Interviewer: The target is a Helicobacter protein labelled "Genome", with this sequence: MPPVFKLDRSYMEFSAILEDGTQQNFRFYDLSDFQSKRLFELSANQGLQGASARMQLEYETIESNLICLNEDAQKAQEYKQEFLNIMQENGKTMDFVSFVQEELAALRAQKKPNLKRS

The starting design is a 68-residue minibinder: SYEEQKAEAYRKVEDDRKVARGELADFVDSLEQDVRAASPEQIGMVLFHVTFSRLVLDHFIAKAEAAQ

Predicted starting complex, target first:
């Protein structure tokens, strides 16, 4: 049988309770090569003069990589925007980035069976 | 020939690893410069960028490990 080449991108999933009290499920995809290179290039070429543009790109990257898993596509988009709005209004954006980074790193550690000691 | 294809594949892997490690080093250097140079008014944006950059660094590290 021919081998399967996996095209999918790594992601983690999480839940959050929104303003209506319901719990919704979300997925955050890991950065793409393009996203990582663009952030690198902006930092390398502009330094502190580019800080606002860099932060805007980071917010756009968060939005691009987040989806809500609700079965209704319209509700999924509305819940995604609500989550992003609450996150930013409550000053939770740095906490959220740390949360997804730690979960993605943990998932990578689980996906290296021949290199893991435990 | 098989031996030539094998040598080229090995060289490609090593080239990819060099690229990934160079990009990692450049990115870490840029973070260090921003931290050293940030004023009190800029430090909040720099801290956010440092926090977000963990995602970027993890990406490059994973790329470098895959190239081994």
């Amino acid at each position: 049988m021919p081998p399967v080449f996996k095209l999918d991108r790594s992601y983690m999933e999480f839940s959050a309770i929104l303003e209506d009290g319901t719990q919704q499920n979300f997925r955050f995809y890991d950065l793409s090569d393009f996203q990582s290179k663009r952030l690198f290039e902006l930092s390398a070429n502009q330094g502190l003069q580019g800080a606002s543009a860099r932060m805007q790109l980071e917010y756009e990257t968060i939005e691009s990589n987040l989806i809500c898993l609700n079965e209704d596509a319209q509700k999924a988009q509305e819940y995604k925007q609500e989550f992003l709005n609450i996150m930013q209004e409550n000053g939770k954006t740095m906490d959220f980035v740390s949360f997804v980074q730690e979960e993605l790193a943990a998932l990578r550690a689980q996906k290296k069976p021949n290199l893991k000691r435990s | 020939s098989y031996e030539e294809q094998k040598a080229e594949a090995y060289r490609k892997v090593e080239d990819d690893r060099k690229v990934a490690r160079g990009e990692l080093a450049d990115f870490v250097d840029s973070l260090e410069q921003d931290v050293r140079a940030a004023s009190p008014e800029q430090i909040g944006m720099v801290l956010f960028h440092v926090t977000f950059s963990r995602l970027v660094l993890d990406h490059f590290i994973a790329k470098a490990e895959a190239a081994q």

How does it sit?

Designer: Its third helix does most of the work. Binder F48 and F52 nestle among largely hydrophobic target side chains, flanked by M45, T51, L55 and V56, while H49, R54, D58 and H59 make polar contacts. The second helix adds F27 and D34. All structures and binding outcomes here are predictions, with no measured affinities behind them.

Interviewer: What does D34N/H59F do?

Designer: The mutant ranks lower, and its position on the target becomes uncertain. In the starting design, D34 forms a salt bridge with target R54, and H59 hydrogen-bonds to target D33 and the L31 backbone. Asparagine lacks the charge and phenylalanine cannot make those bonds, so either edit could contribute.

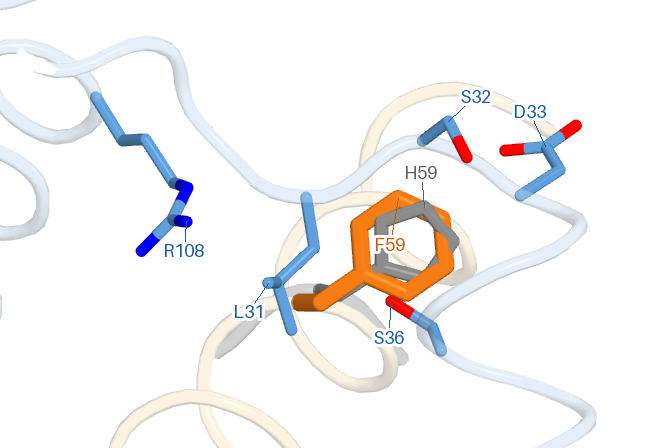
H59F near target L31, D33 and S36, with the old side chain gray, the new one orange and target residues blue. Each close-up shows one of several predicted models, with close polar atoms joined by dashes; the text goes by what most predictions agree on, which may be fewer bonds.

Interviewer: And F52K?

Designer: It is far less likely to bind, by the model. F52 fills a pocket lined by target L31, L39, E58, T61, I62 and V97, and the mutant has no reliable placement. Burying lysine's charge among mostly nonpolar groups is probably too costly, even with E58 nearby.

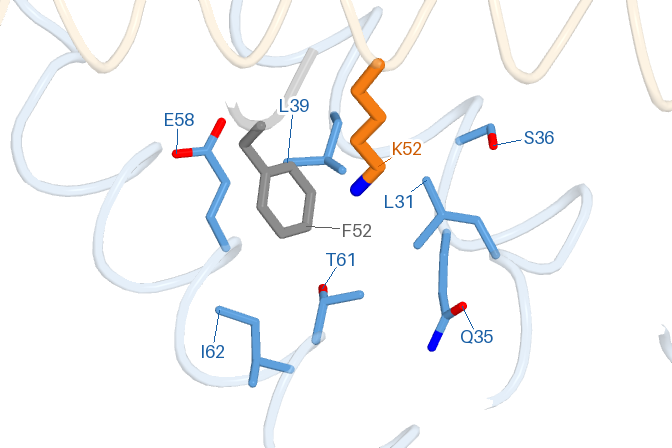
F52K laid onto the earlier design's pose, among target L31, L39, E58, T61 and I62.

Interviewer: How does H49N fare?

Designer: It ranks higher and becomes the running best. Histidine hydrogen-bonds to target S43, R54 and E58, whereas asparagine bonds to the target's A51 backbone and still rests against R54. Elsewhere, binder S30 bonds to the target's S43 backbone, M45 reaches target S52, and K63 pairs with target D33. The smaller side chain may let the helices settle more closely.

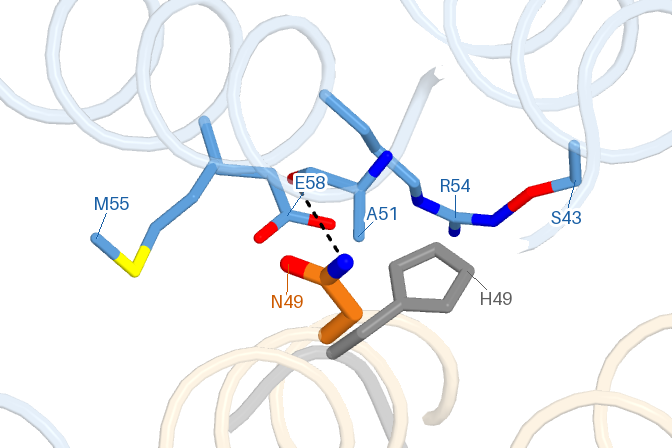
H49N beside target S43, A51, R54 and E58.

Interviewer: What about D26A/D34A/F52Y?

Designer: That ranks far lower, with no dependable binding arrangement. D26 has no lasting target contact, while D34 lies against target G47 and L48. I suspect tyrosine's hydroxyl is unwelcome in the hydrophobic pocket, but the edits cannot be separated.

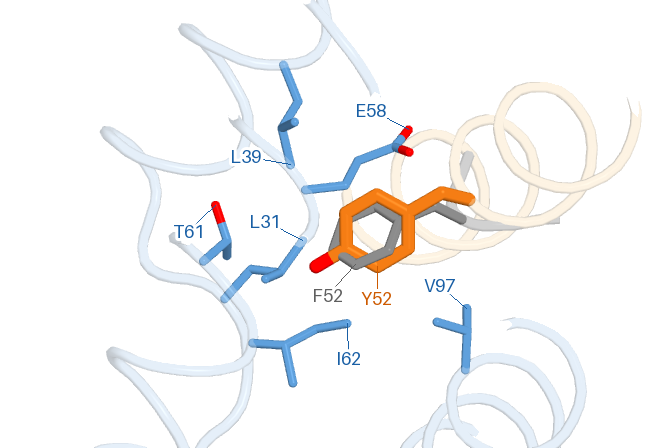
F52Y amid target L31, L39, I62 and V97.

Interviewer: And N49F/S53F?

Designer: The model makes it much less likely to bind and cannot place it securely. N49 bonds to the target's A51 backbone and S53 to target R54. Phenylalanines can make neither bond, and their rings may crowd the interface.

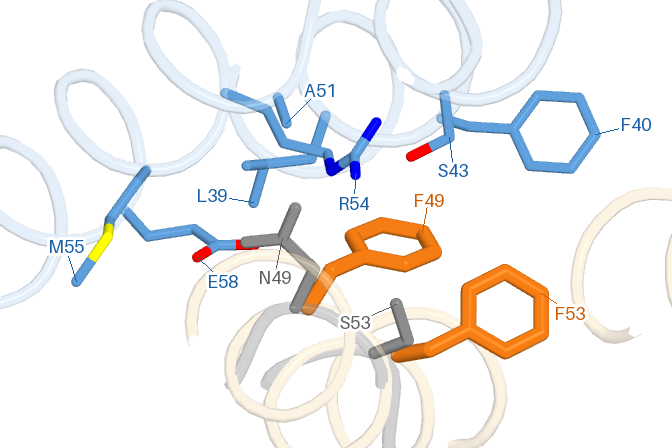
N49F/S53F near target F40, S43, A51 and R54.

Interviewer: Where does L31T/A62R/E65A land?

Designer: Far lower in the ranking, without a trustworthy pose. Binder L31 only grazes target R54, and A62 grazes target R108, which an arginine might repel. E65A also removes the acid that pairs with target K112. Any of these could matter.

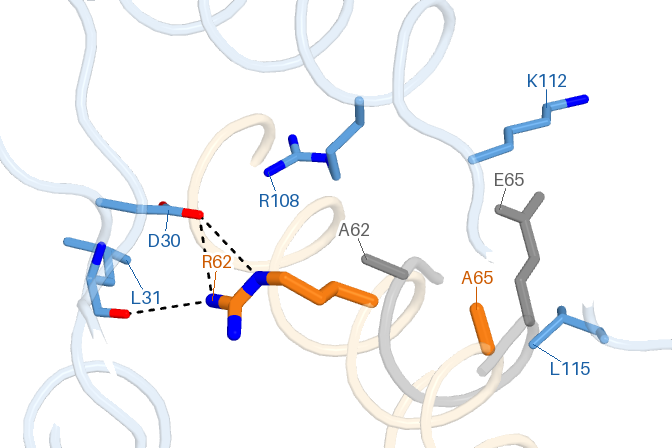
A62R/E65A with target R108 and K112.

Interviewer: What happens with N49D/V56L?

Designer: It ranks much lower, and the model is unsure where it sits. Aspartate cannot donate asparagine's hydrogen bond to the target's A51 backbone, and brings negative charge near target E58. Leucine may be too large where V56 meets target L39. Neither explanation is isolated.

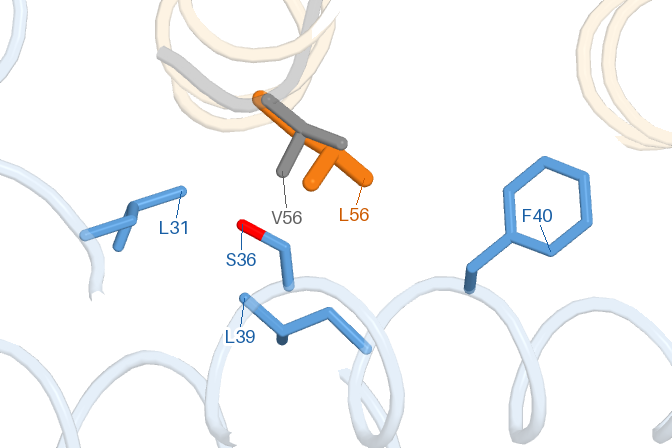
V56L near target L31, S36, L39 and F40.

Interviewer: And F52R/V56M/K63P?

Designer: By the model, binding is far less likely, and no clear pose emerges. Arginine puts charge into F52's pocket, methionine lengthens the side chain facing target L39, and proline removes K63's salt bridge to target D33 while possibly disrupting the helix.

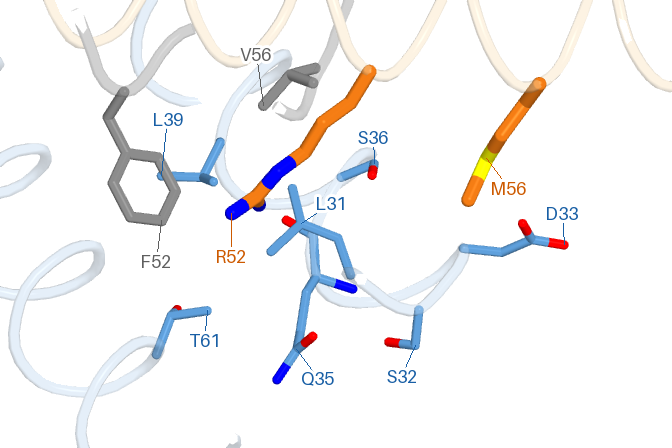
F52R/V56M laid onto the earlier design's pose, near target L31, S36, L39 and T61.

Interviewer: How about V56M/K63H?

Designer: This also ranks far lower, with an uncertain placement, although F52 is intact. Histidine is mostly uncharged and a poor substitute for lysine opposite target D33. Methionine could also crowd target L39, though position 56 never changes alone in these mutants.

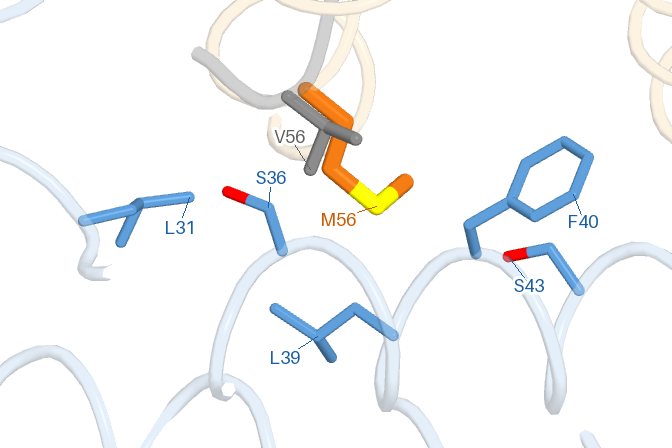
V56M facing target L31, S36, L39 and F40.

Interviewer: What does V13I do?

Designer: It ranks higher and joins H49N in the running best. Position 13, in the first helix, has no sustained target contact before or after. Binder L47 gains contact with target M94, while binder S30 and R54 lose their hydrogen bonds to the target. Isoleucine may adjust the binder's internal packing, but the contacts don't establish a cause.

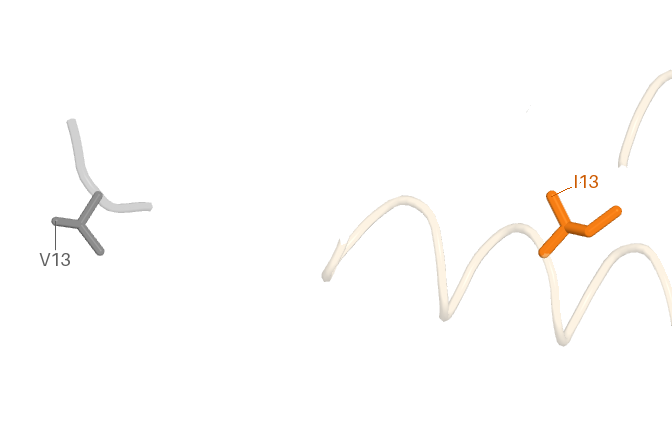
V13I, with the old binder laid onto the new pose and no target residue close enough to draw.

Interviewer: And A37E?

Designer: The mutant is less likely to bind, by the model. Both alanine and glutamate merely brush target L48 from the second helix. Binder L47 loses its contact with target M94, but the local contacts don't explain the drop.

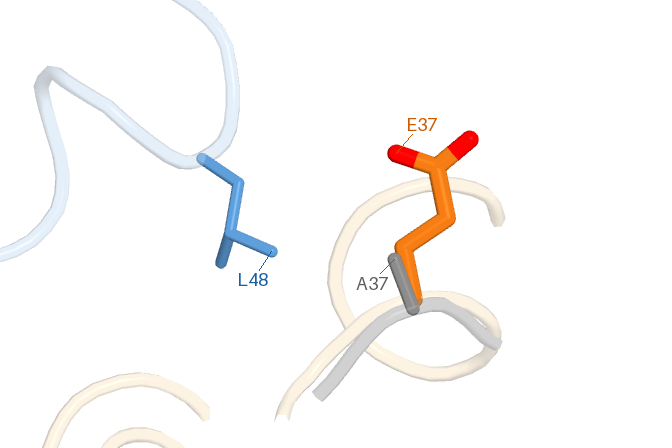
A37E beside target L48.

Interviewer: What comes of V19D/S39T?

Designer: A higher ranking, so both edits enter the running best. Neither position, in the first helix and a loop respectively, keeps contact with the target before or after. Binder V56 now meets target L31, which suggests an indirect adjustment that I cannot assign to either edit.

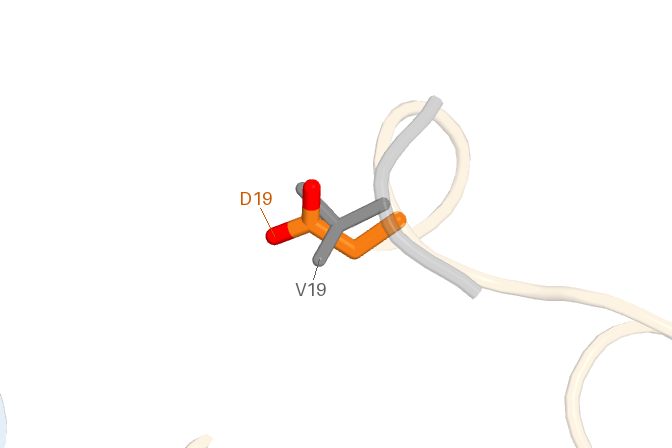
V19D, with no target residue near enough to show.

Interviewer: And F52W/R54K/L55Y?

Designer: It ranks far lower, and the model finds no convincing arrangement. Tryptophan may overfill F52's pocket, and tyrosine adds bulk where L55 touches target L31 and Q101. Lysine keeps the charge of binder R54, which also lies against Q101. Crowding is plausible, but the cause is unresolved.

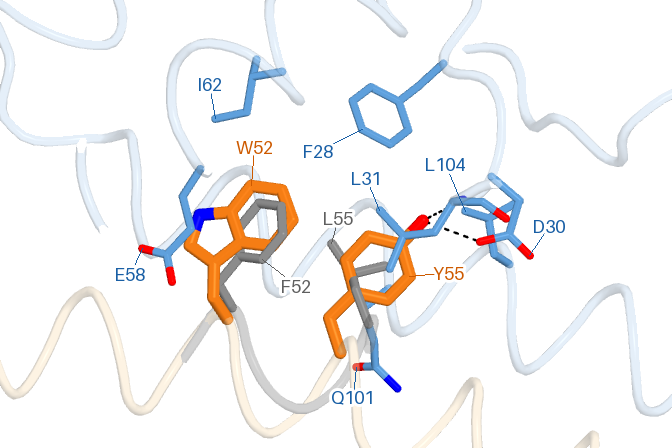
F52W/L55Y near target L31, E58, I62 and Q101.

Interviewer: How does D16S/S30V/A37E fare?

Designer: The model finds it more likely to bind, and all three edits are carried forward. Position 16 stays clear of the target, while 30 and 37 still only skim target S43 and L48. Binder V56 gains contact with target S36, and H59 loses its bond to the target's L31 backbone. These shifts don't clearly explain the gain. Since A37E alone ranks lower on an earlier design, its effect may be outweighed here or depend on context.

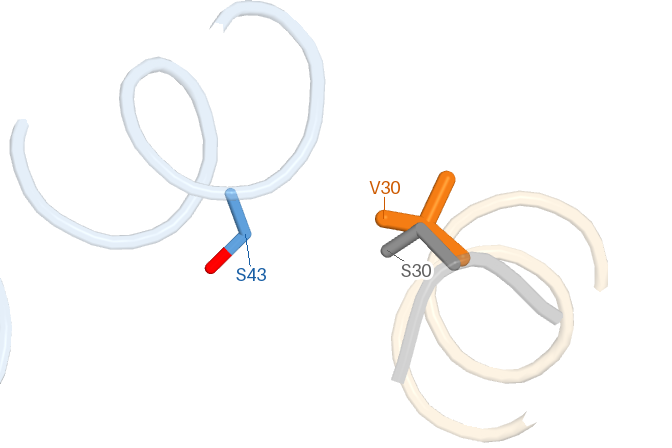
S30V next to target S43.

Interviewer: What about F48M?

Designer: It ranks about the same, so the running best keeps F48. Methionine retains contact with target M55, Y59, T93 and M94 but loses E58 and V97. Meanwhile, binder N49 gains contact with target A51 and hydrogen bonds to target R54 and E58. A flexible hydrophobic chain apparently can stand in for this ring.

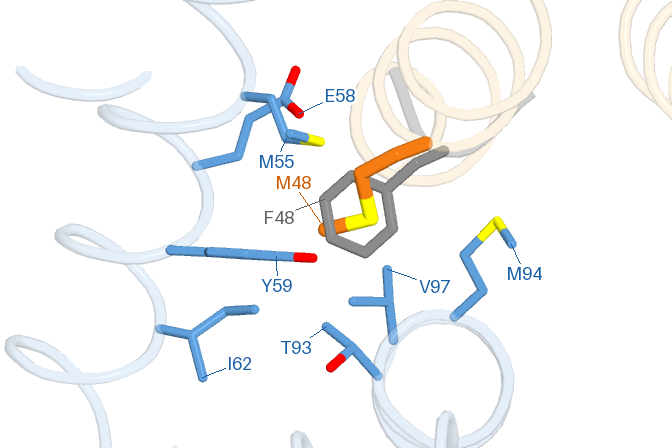
F48M among target M55, Y59, T93, M94 and V97.

Interviewer: And L55M?

Designer: The ranking is essentially unchanged, and L55 stays. Both side chains rest against target L31 and Q101, so similar size and hydrophobicity seem sufficient.

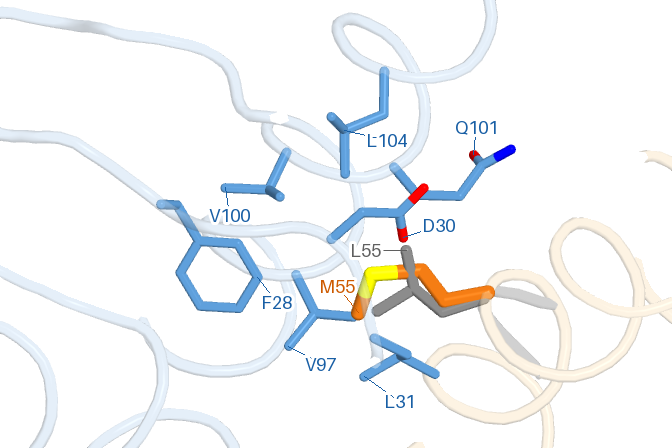
L55M near target L31, Q101 and L104.

Interviewer: What does D34V do?

Designer: It is about as likely to bind, by the model, and is not kept. Valine still touches target G47 and L48 but gives up the L48 backbone bond and the salt bridge to target R54. Binder N49 picks up contact with target A51 and bonds to target R54 and E58, perhaps compensating, while D58 loses its pairing with target R108. The charge at 34 looks dispensable in this design.

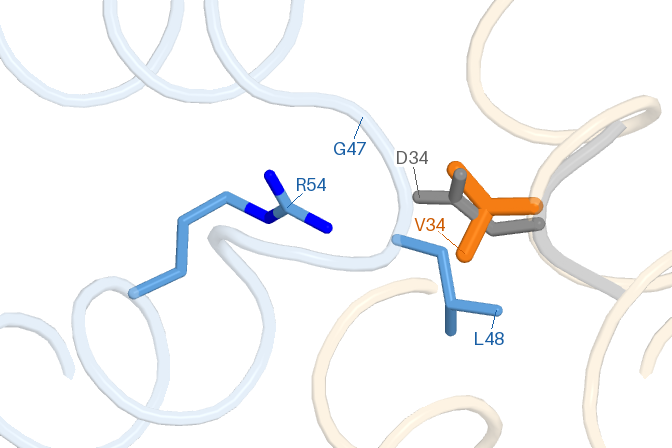
D34V beside target G47, L48 and R54.

Interviewer: Which design is best overall?

Designer: The one carrying V13I/D16S/V19D/S30V/A37E/S39T/H49N, which ranks far higher than the start and has a confidently predicted interface: SYEEQKAEAYRKIEDSRKDARGELADFVDVLEQDVREATPEQIGMVLFNVTFSRLVLDHFIAKAEAAQ

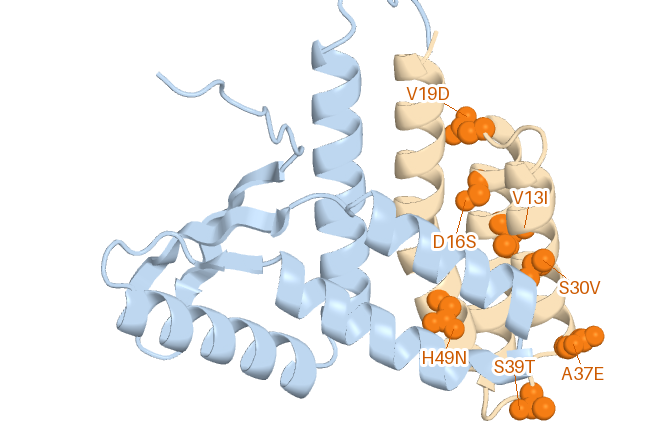
The final complex, with the target pale blue, the binder pale orange and side chains that differ from the start as orange spheres.

Interviewer: So what does this target want from a binder?

Designer: The predictions favor a helix with a hydrophobic face centered on F52, in the pocket around target L31, L39, I62 and V97. Lysine there ranks far lower, as do combinations containing arginine, tyrosine or tryptophan. Positions 48 and 55 suit hydrophobic side chains, including methionine. Compact valine is the safest choice at 56, and small, neutral asparagine at 49. Binder F27, M45, L47, T51 and F60 extend the contact surface.

At the edges, the favored design pairs binder H59 and K63 with target D33, D58 with target R108, and E65 with target K112, although no mutant isolates their contributions. Positions away from the interface are worth varying too. The predictions argue against burying charge in the central pocket and, less conclusively, against adding bulk around it or stripping away those polar partners.